The bacterial plasmid stabilization protein poses a mixed chemical problem: helices that interleave glutamates with aliphatic and aromatic side chains lie beside a short strand and an arginine-bearing loop. A binder must cover greasy surface while accommodating charges of both signs.

Target sequence: MKHIIVHSEAELELWQAVEYYEAKRVGLGLNLEQEVSHALADIQEAPDRWPKRSYGTICRLLRRFPYAIYYLEVQDVTWVVAVAHTSRRPYYWRNRMKSNI

Starting antibody Fv: VH: EVKLEESGGGLVQPGGSMKLSCVASRFDFEDYAMNWVRQSPEKGLEWVAQILIVYPGIATHYAESVKGRFTISRDDSKSSVYLQMNNLRAEDTGIYYCTGNSFRNWGQGTLVTVSA VL: DIVMTQAAPSVPVTPGESVSISCRSSKSLVRLLGLQGLYWFLQRPGQSPQLLIYRASERHSGVPDRFSGSGSGTAFTLRISRVEAEDVGVYYCMQMKRVPRTFGAGTKLELK

The predicted pose of the binder on its target:
């Protein structure tokens, strides 16, 4: 089973989004969190199923929310570098790939 | 190098108003949440307010003790975040820091003194 | 609101000793994938707070490896091995699970 490492900025992006949706409607942030959890589980099962992108990353678009998970596979580790709103500049997170976090 | 610089503190009477500014020199400012955190000898560190971009919108959050009196705002063209403080009270006295989303980068702080 | 408790307001220490600083939260700080929303800061005299530990156990860049964090759920510990004079200051824990963010009252590390 592959280990998941989440870059600290990616984790913060997720929690910002969860807090935002929960403020819009009680339970909506929970729905986002659950969808991300399911997406990460799917990634662990079949990491190569989704489209490849620049910088060696793979992109999993969420179904119910305008967010995508960007990750890469390094040896036995799945490294999540971004939980990005689809309207963000492409590859705004690219400098995170120079850090261990 | 990321640098944050707060300004606008000083002496103000109870019931008065003051506006703090925080300028970021090397942020991709559009991508970060910004926070105000204040510090007093009596209460230590206290988170005050947060402004964040949640595309396509902006969200703000406030500590209960300042809700309705303080307003956080941002001007991305100036890489700045502001804290408008109204109806100030003695318990608002302290050093006010701005800090980023990850709480890695903190400014030097600006002193606010609310005293008769 | 999540209440953060640092029971010891101060801890005296002799240089070279190891010390532990405790922090407890009123609610679990566990987030997605078991990540912990617990941060540790040091504020040296006359300075702004600086981040030491995030996610309960991860050292921030540039923080010496004699600092380590541990704990899970509601109970957390910051350990400082071989304390040095530069380690003097106030240590704060902060929860990063909910808004409003909340800090412990701080634990002052004093040389003696």
């Amino acid at each position: 089973m592959k280990h998941i490492i989440v870059h600290s900025e990616a984790e913060l992006e997720l929690w910002q989004a969860v807090e935002y949706y929960e403020a819009k409607r009680v339970g909506l942030g929970l729905n986002l969190e659950q969808e991300v959890s399911h997406a990460l589980a799917d990634i662990q099962e079949a990491p190569d199923r989704w489209p490849k992108r620049s910088y060696g990353t793979i992109c999993r678009l969420l179904r119910r929310f305008p967010y995508a998970i960007y990750y890469l596979e390094v040896q036995d580790v799945t490294w999540v570098v971004a939980v990005a709103h689809t309207s963000r500049r492409p590859y705004y997170w690219r400098n995170r790939m120079k850090s261990n976090i | 190098e990321v640098k944050l610089e707060e300004s606008g503190g000083g002496l103000v009477q109870p019931g008065g108003s003051m506006k703090l500014s925080c300028v970021a020199s090397r942020f991709d400012f559009e991508d970060y949440a910004m926070n105000w955190v204040r510090q007093s000898p009596e209460k230590g560190l206290e988170w005050v307010a947060q402004i964040l971009i949640v595309y396509p919108g902006i969200a703000t959050h406030y500590a209960e003790s300042v809700k309705g009196r303080f307003t956080i705002s941002r001007d991305d063209s100036k890489s700045s975040v502001y804290l408008q403080m109204n109806n100030l009270r003695a318990e608002d006295t302290g050093i006010y820091y701005c800090t980023g989303n990850s709480f890695r980068n903190w400014g030097q702080g600006t002193l606010v003194t609310v005293s008769a | 609101d999540i209440v953060m408790t640092q029971a010891a307001p101060s801890v005296p220490v002799t240089p070279g000793e190891s010390v532990s600083i405790s922090c407890r939260s009123s609610k679990s700080l566990v987030r997605l994938l078991g990540l912990q929303g617990l941060y540790w800061f040091l504020q040296r005299p006359g300075q702004s707070p600086q981040l030491l530990i995030y996610r309960a156990s991860e050292r921030h860049s540039g923080v010496p490896d004699r600092f380590s964090g541990s704990g899970s759920g509601t109970a957390f510990t910051l350990r400082i091995s071989r304390v040095e004079a530069e380690d003097v200051g106030v240590y704060y824990c902060m929860q990063m699970k909910r808004v409003p963010r909340t800090f412990g009252a701080g634990t002052k590390l004093e040389l003696k």

HC and LC denote the binder's heavy and light chains, each numbered sequentially. All structures and binding effects here are computed, not measured, and may be mistaken.

LC Leu35, in CDR-L1, packs against target Glu11. What happens to predicted binding when the binder carries LC p.Leu35Tyr?

Result: Predicted binding improves greatly, and this becomes the running best. Tyrosine keeps the Glu11 contact, packs on target Val6 and hydrogen-bonds to its backbone. A longer, hydroxyl-tipped side chain seems suited to bridging helix and strand.

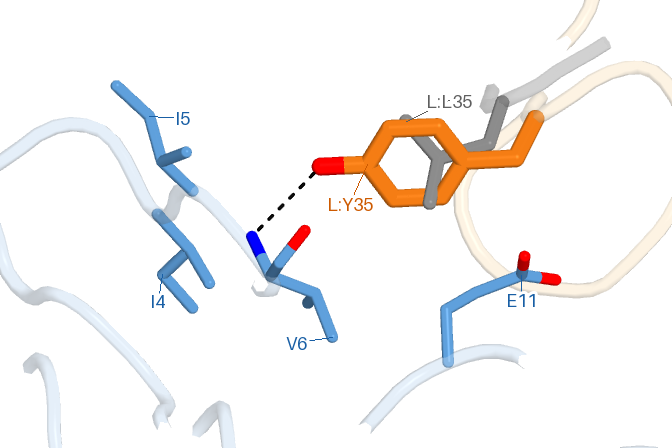
LC p.Leu35Tyr beside target Val6 and Glu11, with the old side chain gray, the new one orange and target residues blue. Here and below, any dashes link polar atoms that lie close in one sampled model; the discussion ignores those that don't recur across predictions.

LC framework Tyr54 rests on target Ser8, while LC Lys97, in CDR-L3, meets target Trp15 through packing and a backbone hydrogen bond. Weaker or stronger in prediction: the binder with LC p.Tyr54Asp/p.Lys97Tyr?

Result: Much weaker, as modelled. Neither replacement holds a steady contact, and LC Arg31 switches its salt bridge from target Glu11 to Glu33. Lost packing or added negative charge near an acidic helix could be responsible.

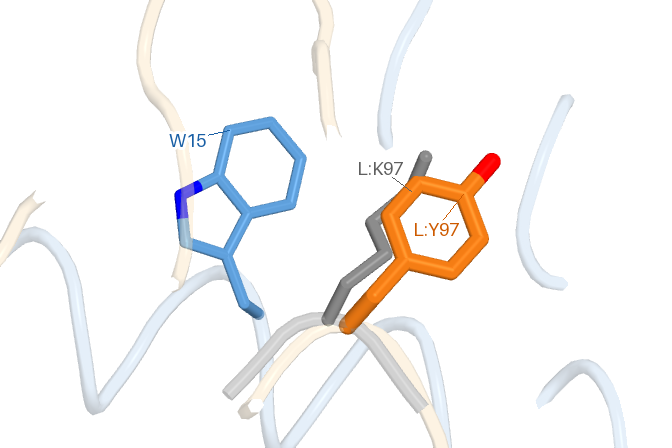
LC p.Lys97Tyr beside target Trp15.

LC Arg98, in CDR-L3, only grazes target Glu19. Can LC p.Arg98Leu be regarded as beneficial for modelled engagement of the target?

Result: No, it appears inconsequential. Leucine is equally peripheral, suggesting that the charge contributes little.

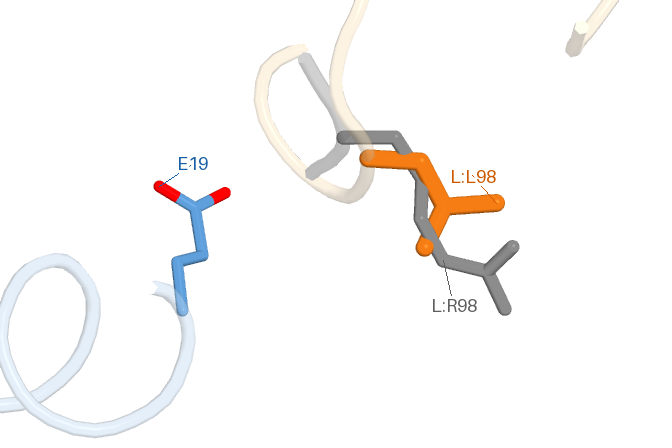
LC p.Arg98Leu beside target Glu19.

HC Glu30, in CDR-H1, forms a salt bridge with target Arg89, and LC Leu33, in CDR-L1, packs on target Leu40. Does HC p.Glu30Ala/LC p.Leu33Ile improve predicted binding?

Result: No, it is roughly neutral. The pose shifts, alanine has no steady partner, and isoleucine settles on target Trp15 and Ser37. LC Arg31 also loses its bridge to target Glu11, so new contacts may offset the losses.

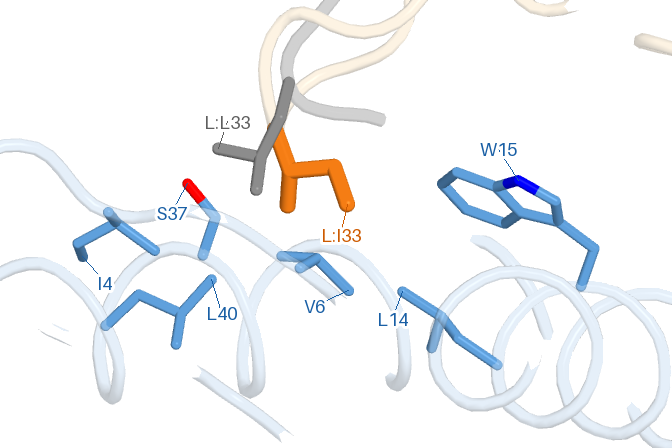
LC p.Leu33Ile among target Leu14, Trp15, Ser37 and Leu40.

LC Leu32, in CDR-L1, lies against target Leu14 and Val36. Hypothetically, would LC p.Leu32Gln make this binder worse or better?

Result: Neither, by prediction. Glutamine lies along target Trp15, Val18 and Glu33, while LC Arg101 loses its bridge to target Glu19. LC Leu33 takes over Leu14, which may explain why a polar residue is tolerated.

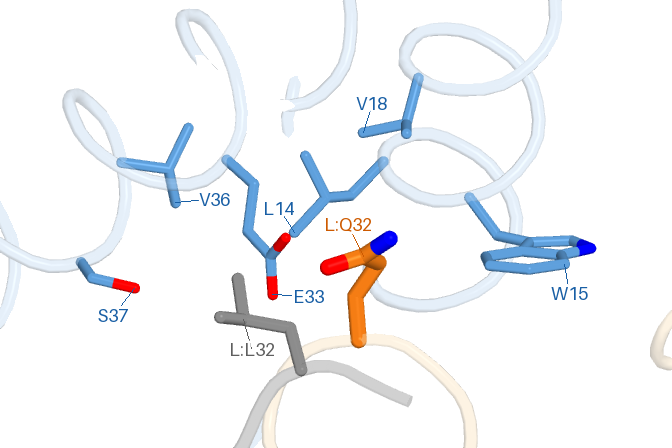
LC p.Leu32Gln among target Leu14, Trp15, Val18, Glu33 and Val36.

LC Val99, in CDR-L3, hardly reaches target Glu19. Is the LC p.Val99Ala variant predicted to bind less well than the running best?

Result: No, comparable binding is expected. A backbone hydrogen bond to Glu19 appears without evident benefit.

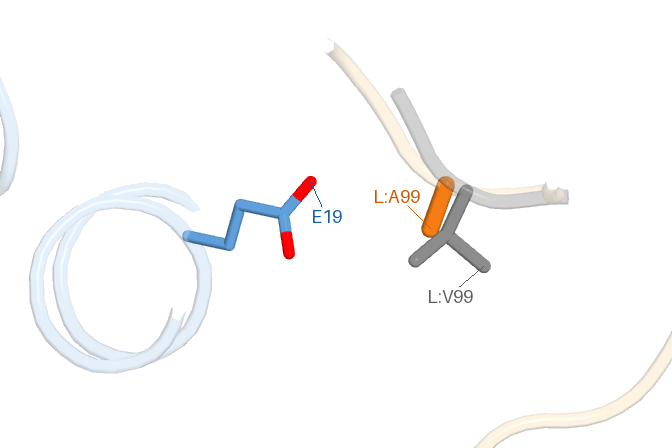
LC p.Val99Ala beside target Glu19.

HC Asn101, in CDR-H3, brushes target Glu9. What happens to predicted binding with HC p.Asn101Glu?

Result: Binding is expected to deteriorate. Glutamate packs on target Leu12 but brings its negative charge close to Glu9, and repulsion likely outweighs the packing.

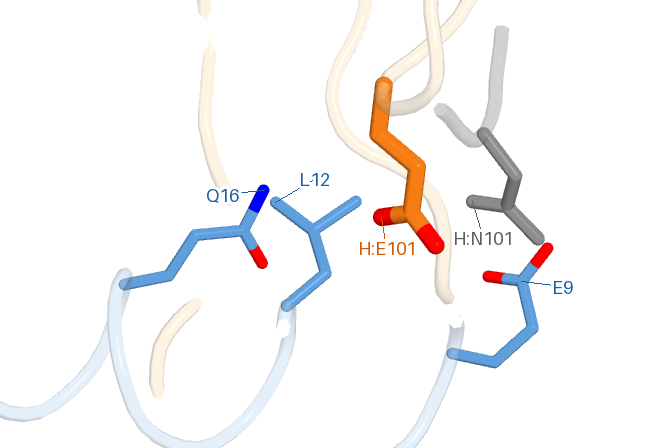
HC p.Asn101Glu near target Glu9, Leu12 and Gln16.

LC Leu32 contacts target Leu14 and Val36, and LC Tyr35 spans target Glu11 and Val6, hydrogen-bonding to the latter's backbone. Weaker or stronger in prediction: the binder with LC p.Leu32Ile/p.Tyr35Phe?

Result: Much weaker, as modelled. Isoleucine adds contacts with target Trp15 and Glu33, and phenylalanine preserves the packing but cannot make the hydrogen bond. The missing hydroxyl is the likelier cause, although neither mutation is tested alone.

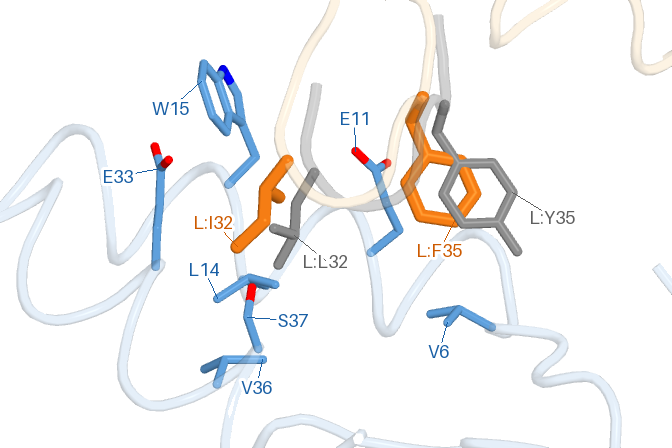
LC p.Leu32Ile/p.Tyr35Phe among target Val6, Glu11, Leu14, Trp15, Glu33 and Val36.

HC Tyr55, in CDR-H2, packs on target His85, Ser87 and Arg88, while LC Lys97 lies on target Trp15 with a backbone hydrogen bond. Can HC p.Tyr55His/LC p.Lys97Arg be regarded as beneficial for modelled engagement?

Result: Yes, and both enter the running best. Histidine packs on His85 and Arg88 and makes a backbone hydrogen bond to His85. Arginine preserves the Trp15 contacts. A smaller ring may fit the loop better, or guanidinium may suit the indole, but the effects cannot be separated.

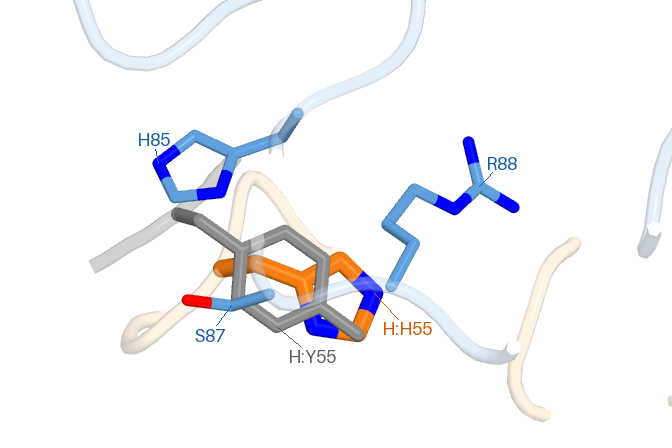
HC p.Tyr55His beside target His85, Ser87 and Arg88.

HC Asn101 now touches target Leu12 and hydrogen-bonds to Gln16. In CDR-L3, LC Arg97 engages target Trp15 and LC Arg101 pairs with target Glu19. Does HC p.Asn101Lys/LC p.Arg97Val/LC p.Arg101Asp improve predicted binding?

Result: No, it makes predicted binding far worse. No reliable pose emerges, so the new contacts are unknown. Reversing the charge opposite Glu19 is one plausible cause.

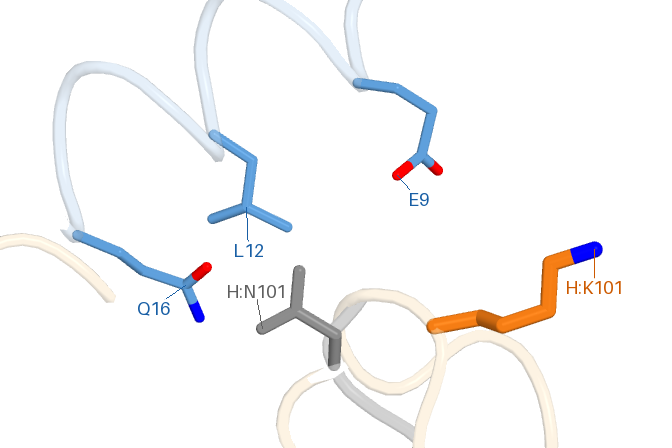
HC p.Asn101Lys, laid onto the earlier design's pose, near target Glu9, Leu12 and Gln16.

HC Ile53, in CDR-H2, has no lasting contact with the target. Hypothetically, would HC p.Ile53Gln make this binder worse or better?

Result: Better, by prediction, and it joins the running best. Glutamine hydrogen-bonds to target Gln16, an amide pairing unavailable to isoleucine that probably helps. Nearby, HC Leu52 and Pro56 replace HC Val54 against target Tyr20, and HC His55 loses its backbone hydrogen bond.

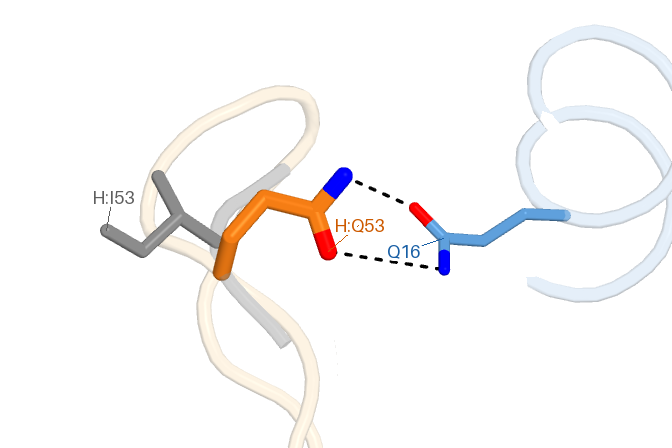
HC p.Ile53Gln beside target Gln16.

LC Leu32 sits on target Leu14 and Val36, LC His60 in CDR-L2 has no steady partner, and LC Val99 skims target Glu19. Is the LC p.Leu32Gly/p.His60Ala/p.Val99Phe variant predicted to bind less well than the running best?

Result: No, better binding is expected, and all three are carried forward. Glycine's backbone hydrogen-bonds to target Glu33, phenylalanine packs on Glu19, and alanine makes no steady contact. LC Leu33 covers Leu14, while LC Arg97 loses its backbone hydrogen bond. Loop flexibility or the added ring may help, but neither is isolated.

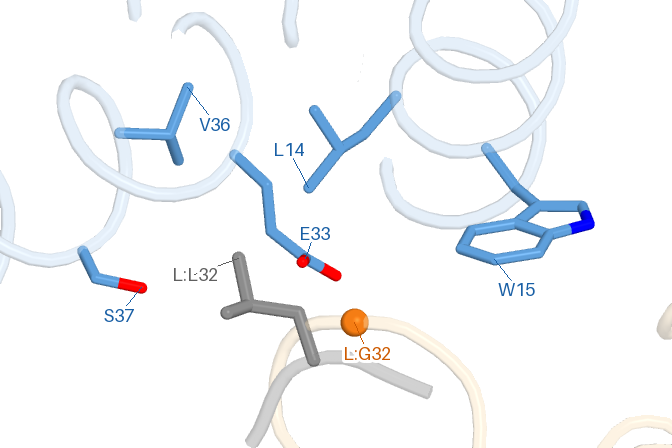
LC p.Leu32Gly near target Leu14, Trp15, Glu33 and Val36.

HC Ser102, in CDR-H3, lightly touches target Glu9 and Leu12. What happens to predicted binding with HC p.Ser102Lys?

Result: Binding is expected to deteriorate, even though lysine forms a salt bridge with Glu9. The contacts do not explain this; crowding or the cost of stripping water from the charges might.

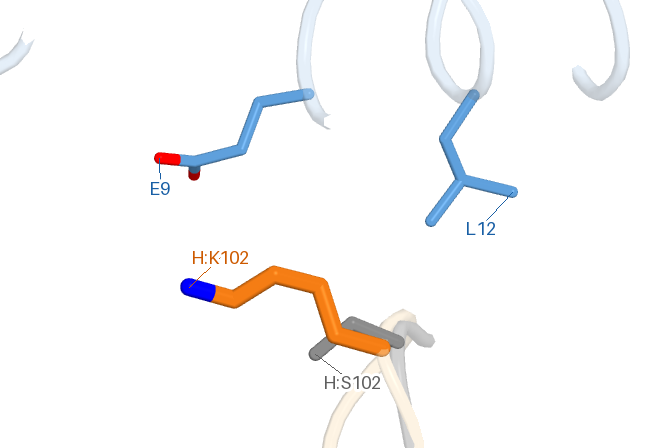
HC p.Ser102Lys beside target Glu9 and Leu12.

HC Ala59, in CDR-H2, rests on target Tyr20, and the backbone of LC Gly32 hydrogen-bonds to target Glu33. Weaker or stronger in prediction: the binder with HC p.Ala59Ser/LC p.Gly32Ser?

Result: Neither. HC Ser59 keeps Tyr20, and LC Ser32 hydrogen-bonds to Glu33 and touches target Leu14. These small residues seem to do much the same jobs.

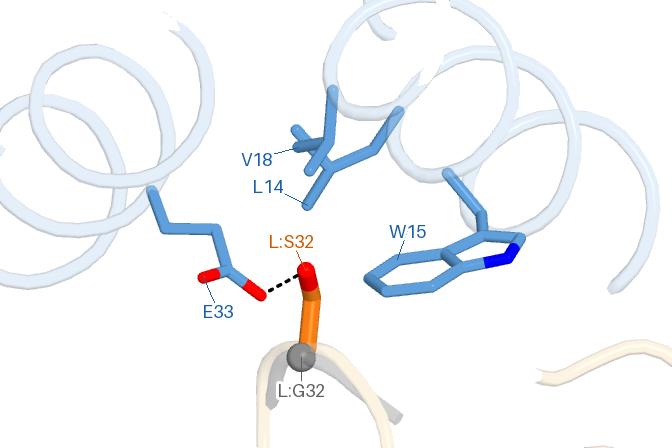
LC p.Gly32Ser near target Leu14, Trp15 and Glu33.

LC Arg31, in CDR-L1, bridges to target Glu11 and packs on Trp15, while LC Arg98 remains at the fringe of target Glu19. Can LC p.Arg31Tyr/p.Arg98His be regarded as beneficial for modelled engagement?

Result: No, it is predicted to be strongly detrimental. Tyrosine packs on Glu11 and Trp15 without a salt bridge, and histidine has no steady contact. Since LC position 98 tolerates leucine, losing Arg31 is the likelier cause, although the earlier shifted pose does without its bridge.

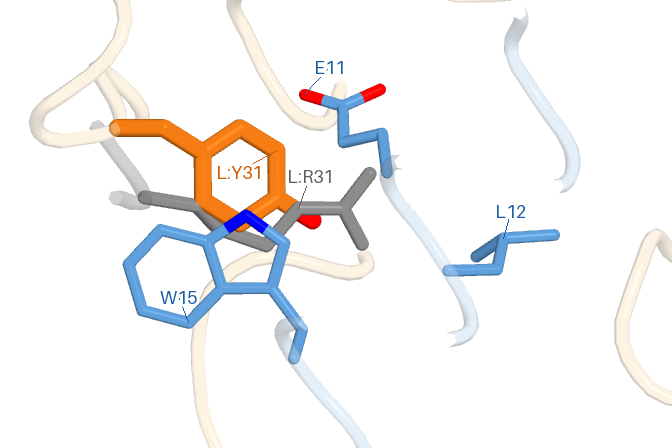
LC p.Arg31Tyr beside target Glu11, Leu12 and Trp15.

LC Tyr39, in CDR-L1, makes glancing contact with target Leu12. Does LC p.Tyr39Met improve predicted binding?

Result: No, it is roughly neutral. Methionine holds no steady contact, suggesting that the original one matters little.

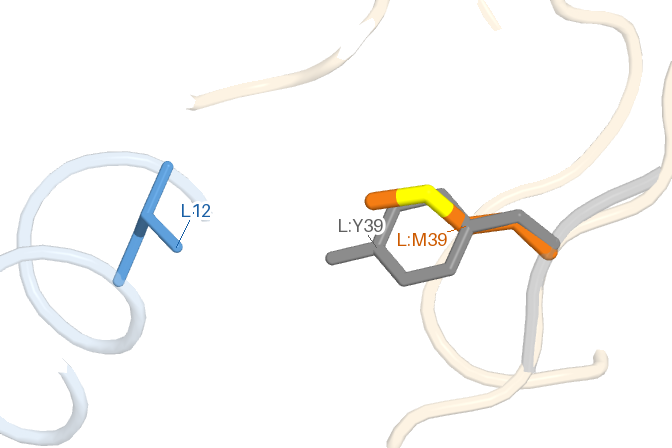
LC p.Tyr39Met near target Leu12.

HC Asp28, in CDR-H1, forms a salt bridge with target Arg89. Hypothetically, would HC p.Asp28Thr make this binder worse or better?

Result: Neither, by prediction. Threonine scarcely reaches Arg89, but HC Asp31 also pairs with that arginine in the running best, perhaps making this bridge redundant.

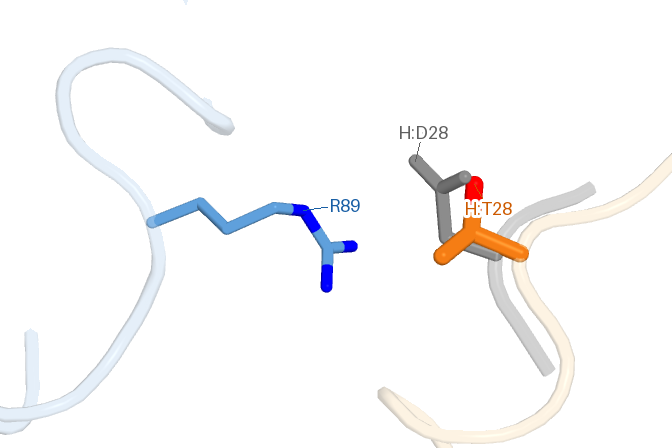
HC p.Asp28Thr beside target Arg89.

The best design overall is predicted to bind far better than the start, with a confidently modelled interface. It carries HC p.Ile53Gln/p.Tyr55His and LC p.Leu32Gly/p.Leu35Tyr/p.His60Ala/p.Lys97Arg/p.Val99Phe.

Final sequence: VH: EVKLEESGGGLVQPGGSMKLSCVASRFDFEDYAMNWVRQSPEKGLEWVAQILQVHPGIATHYAESVKGRFTISRDDSKSSVYLQMNNLRAEDTGIYYCTGNSFRNWGQGTLVTVSA VL: DIVMTQAAPSVPVTPGESVSISCRSSKSLVRGLGYQGLYWFLQRPGQSPQLLIYRASERASGVPDRFSGSGSGTAFTLRISRVEAEDVGVYYCMQMRRFPRTFGAGTKLELK

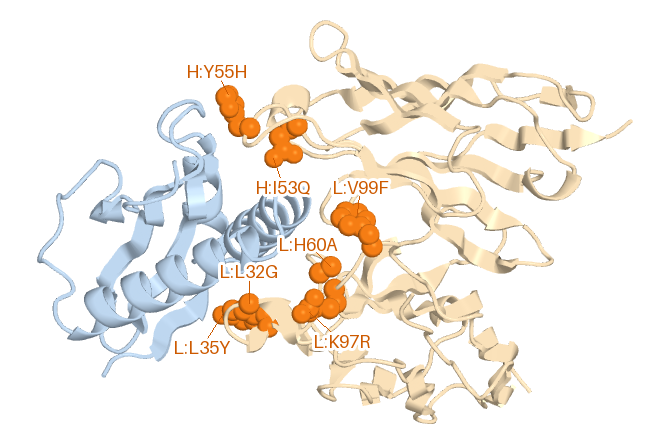
The whole final complex, with the target pale blue, the binder pale orange and side chains that differ from the start as orange spheres.

The predictions most clearly favor LC Tyr35, whose hydroxyl reaches the backbone of target Val6, and HC Gln53, whose amide meets target Gln16. They also favor keeping LC Arg31 and Arg55 at target Glu11, LC Arg101 at target Glu19, LC Tyr54 on target Ser8, and hydrophobic LC Leu33 over target Leu14 and Leu40. HC His55 at the target's His85 loop, LC Arg97 on target Trp15, LC Gly32 by target Glu33 and LC Phe99 on target Glu19 are supported only in combinations. CDR-H1 acids complement target Arg88 and Arg89, though not every one seems necessary.

The predictions disfavor glutamate at HC 101 and lysine at HC 102, both near target Glu9. They also disfavor combinations that remove the hydroxyl at LC 35, the positive charge at LC 31, 97 or 101, or the ring at LC 54. Opposite charge alone does not ensure a predicted gain; the clearest gains accompany neutral polar side chains that reach a hydrogen-bonding partner.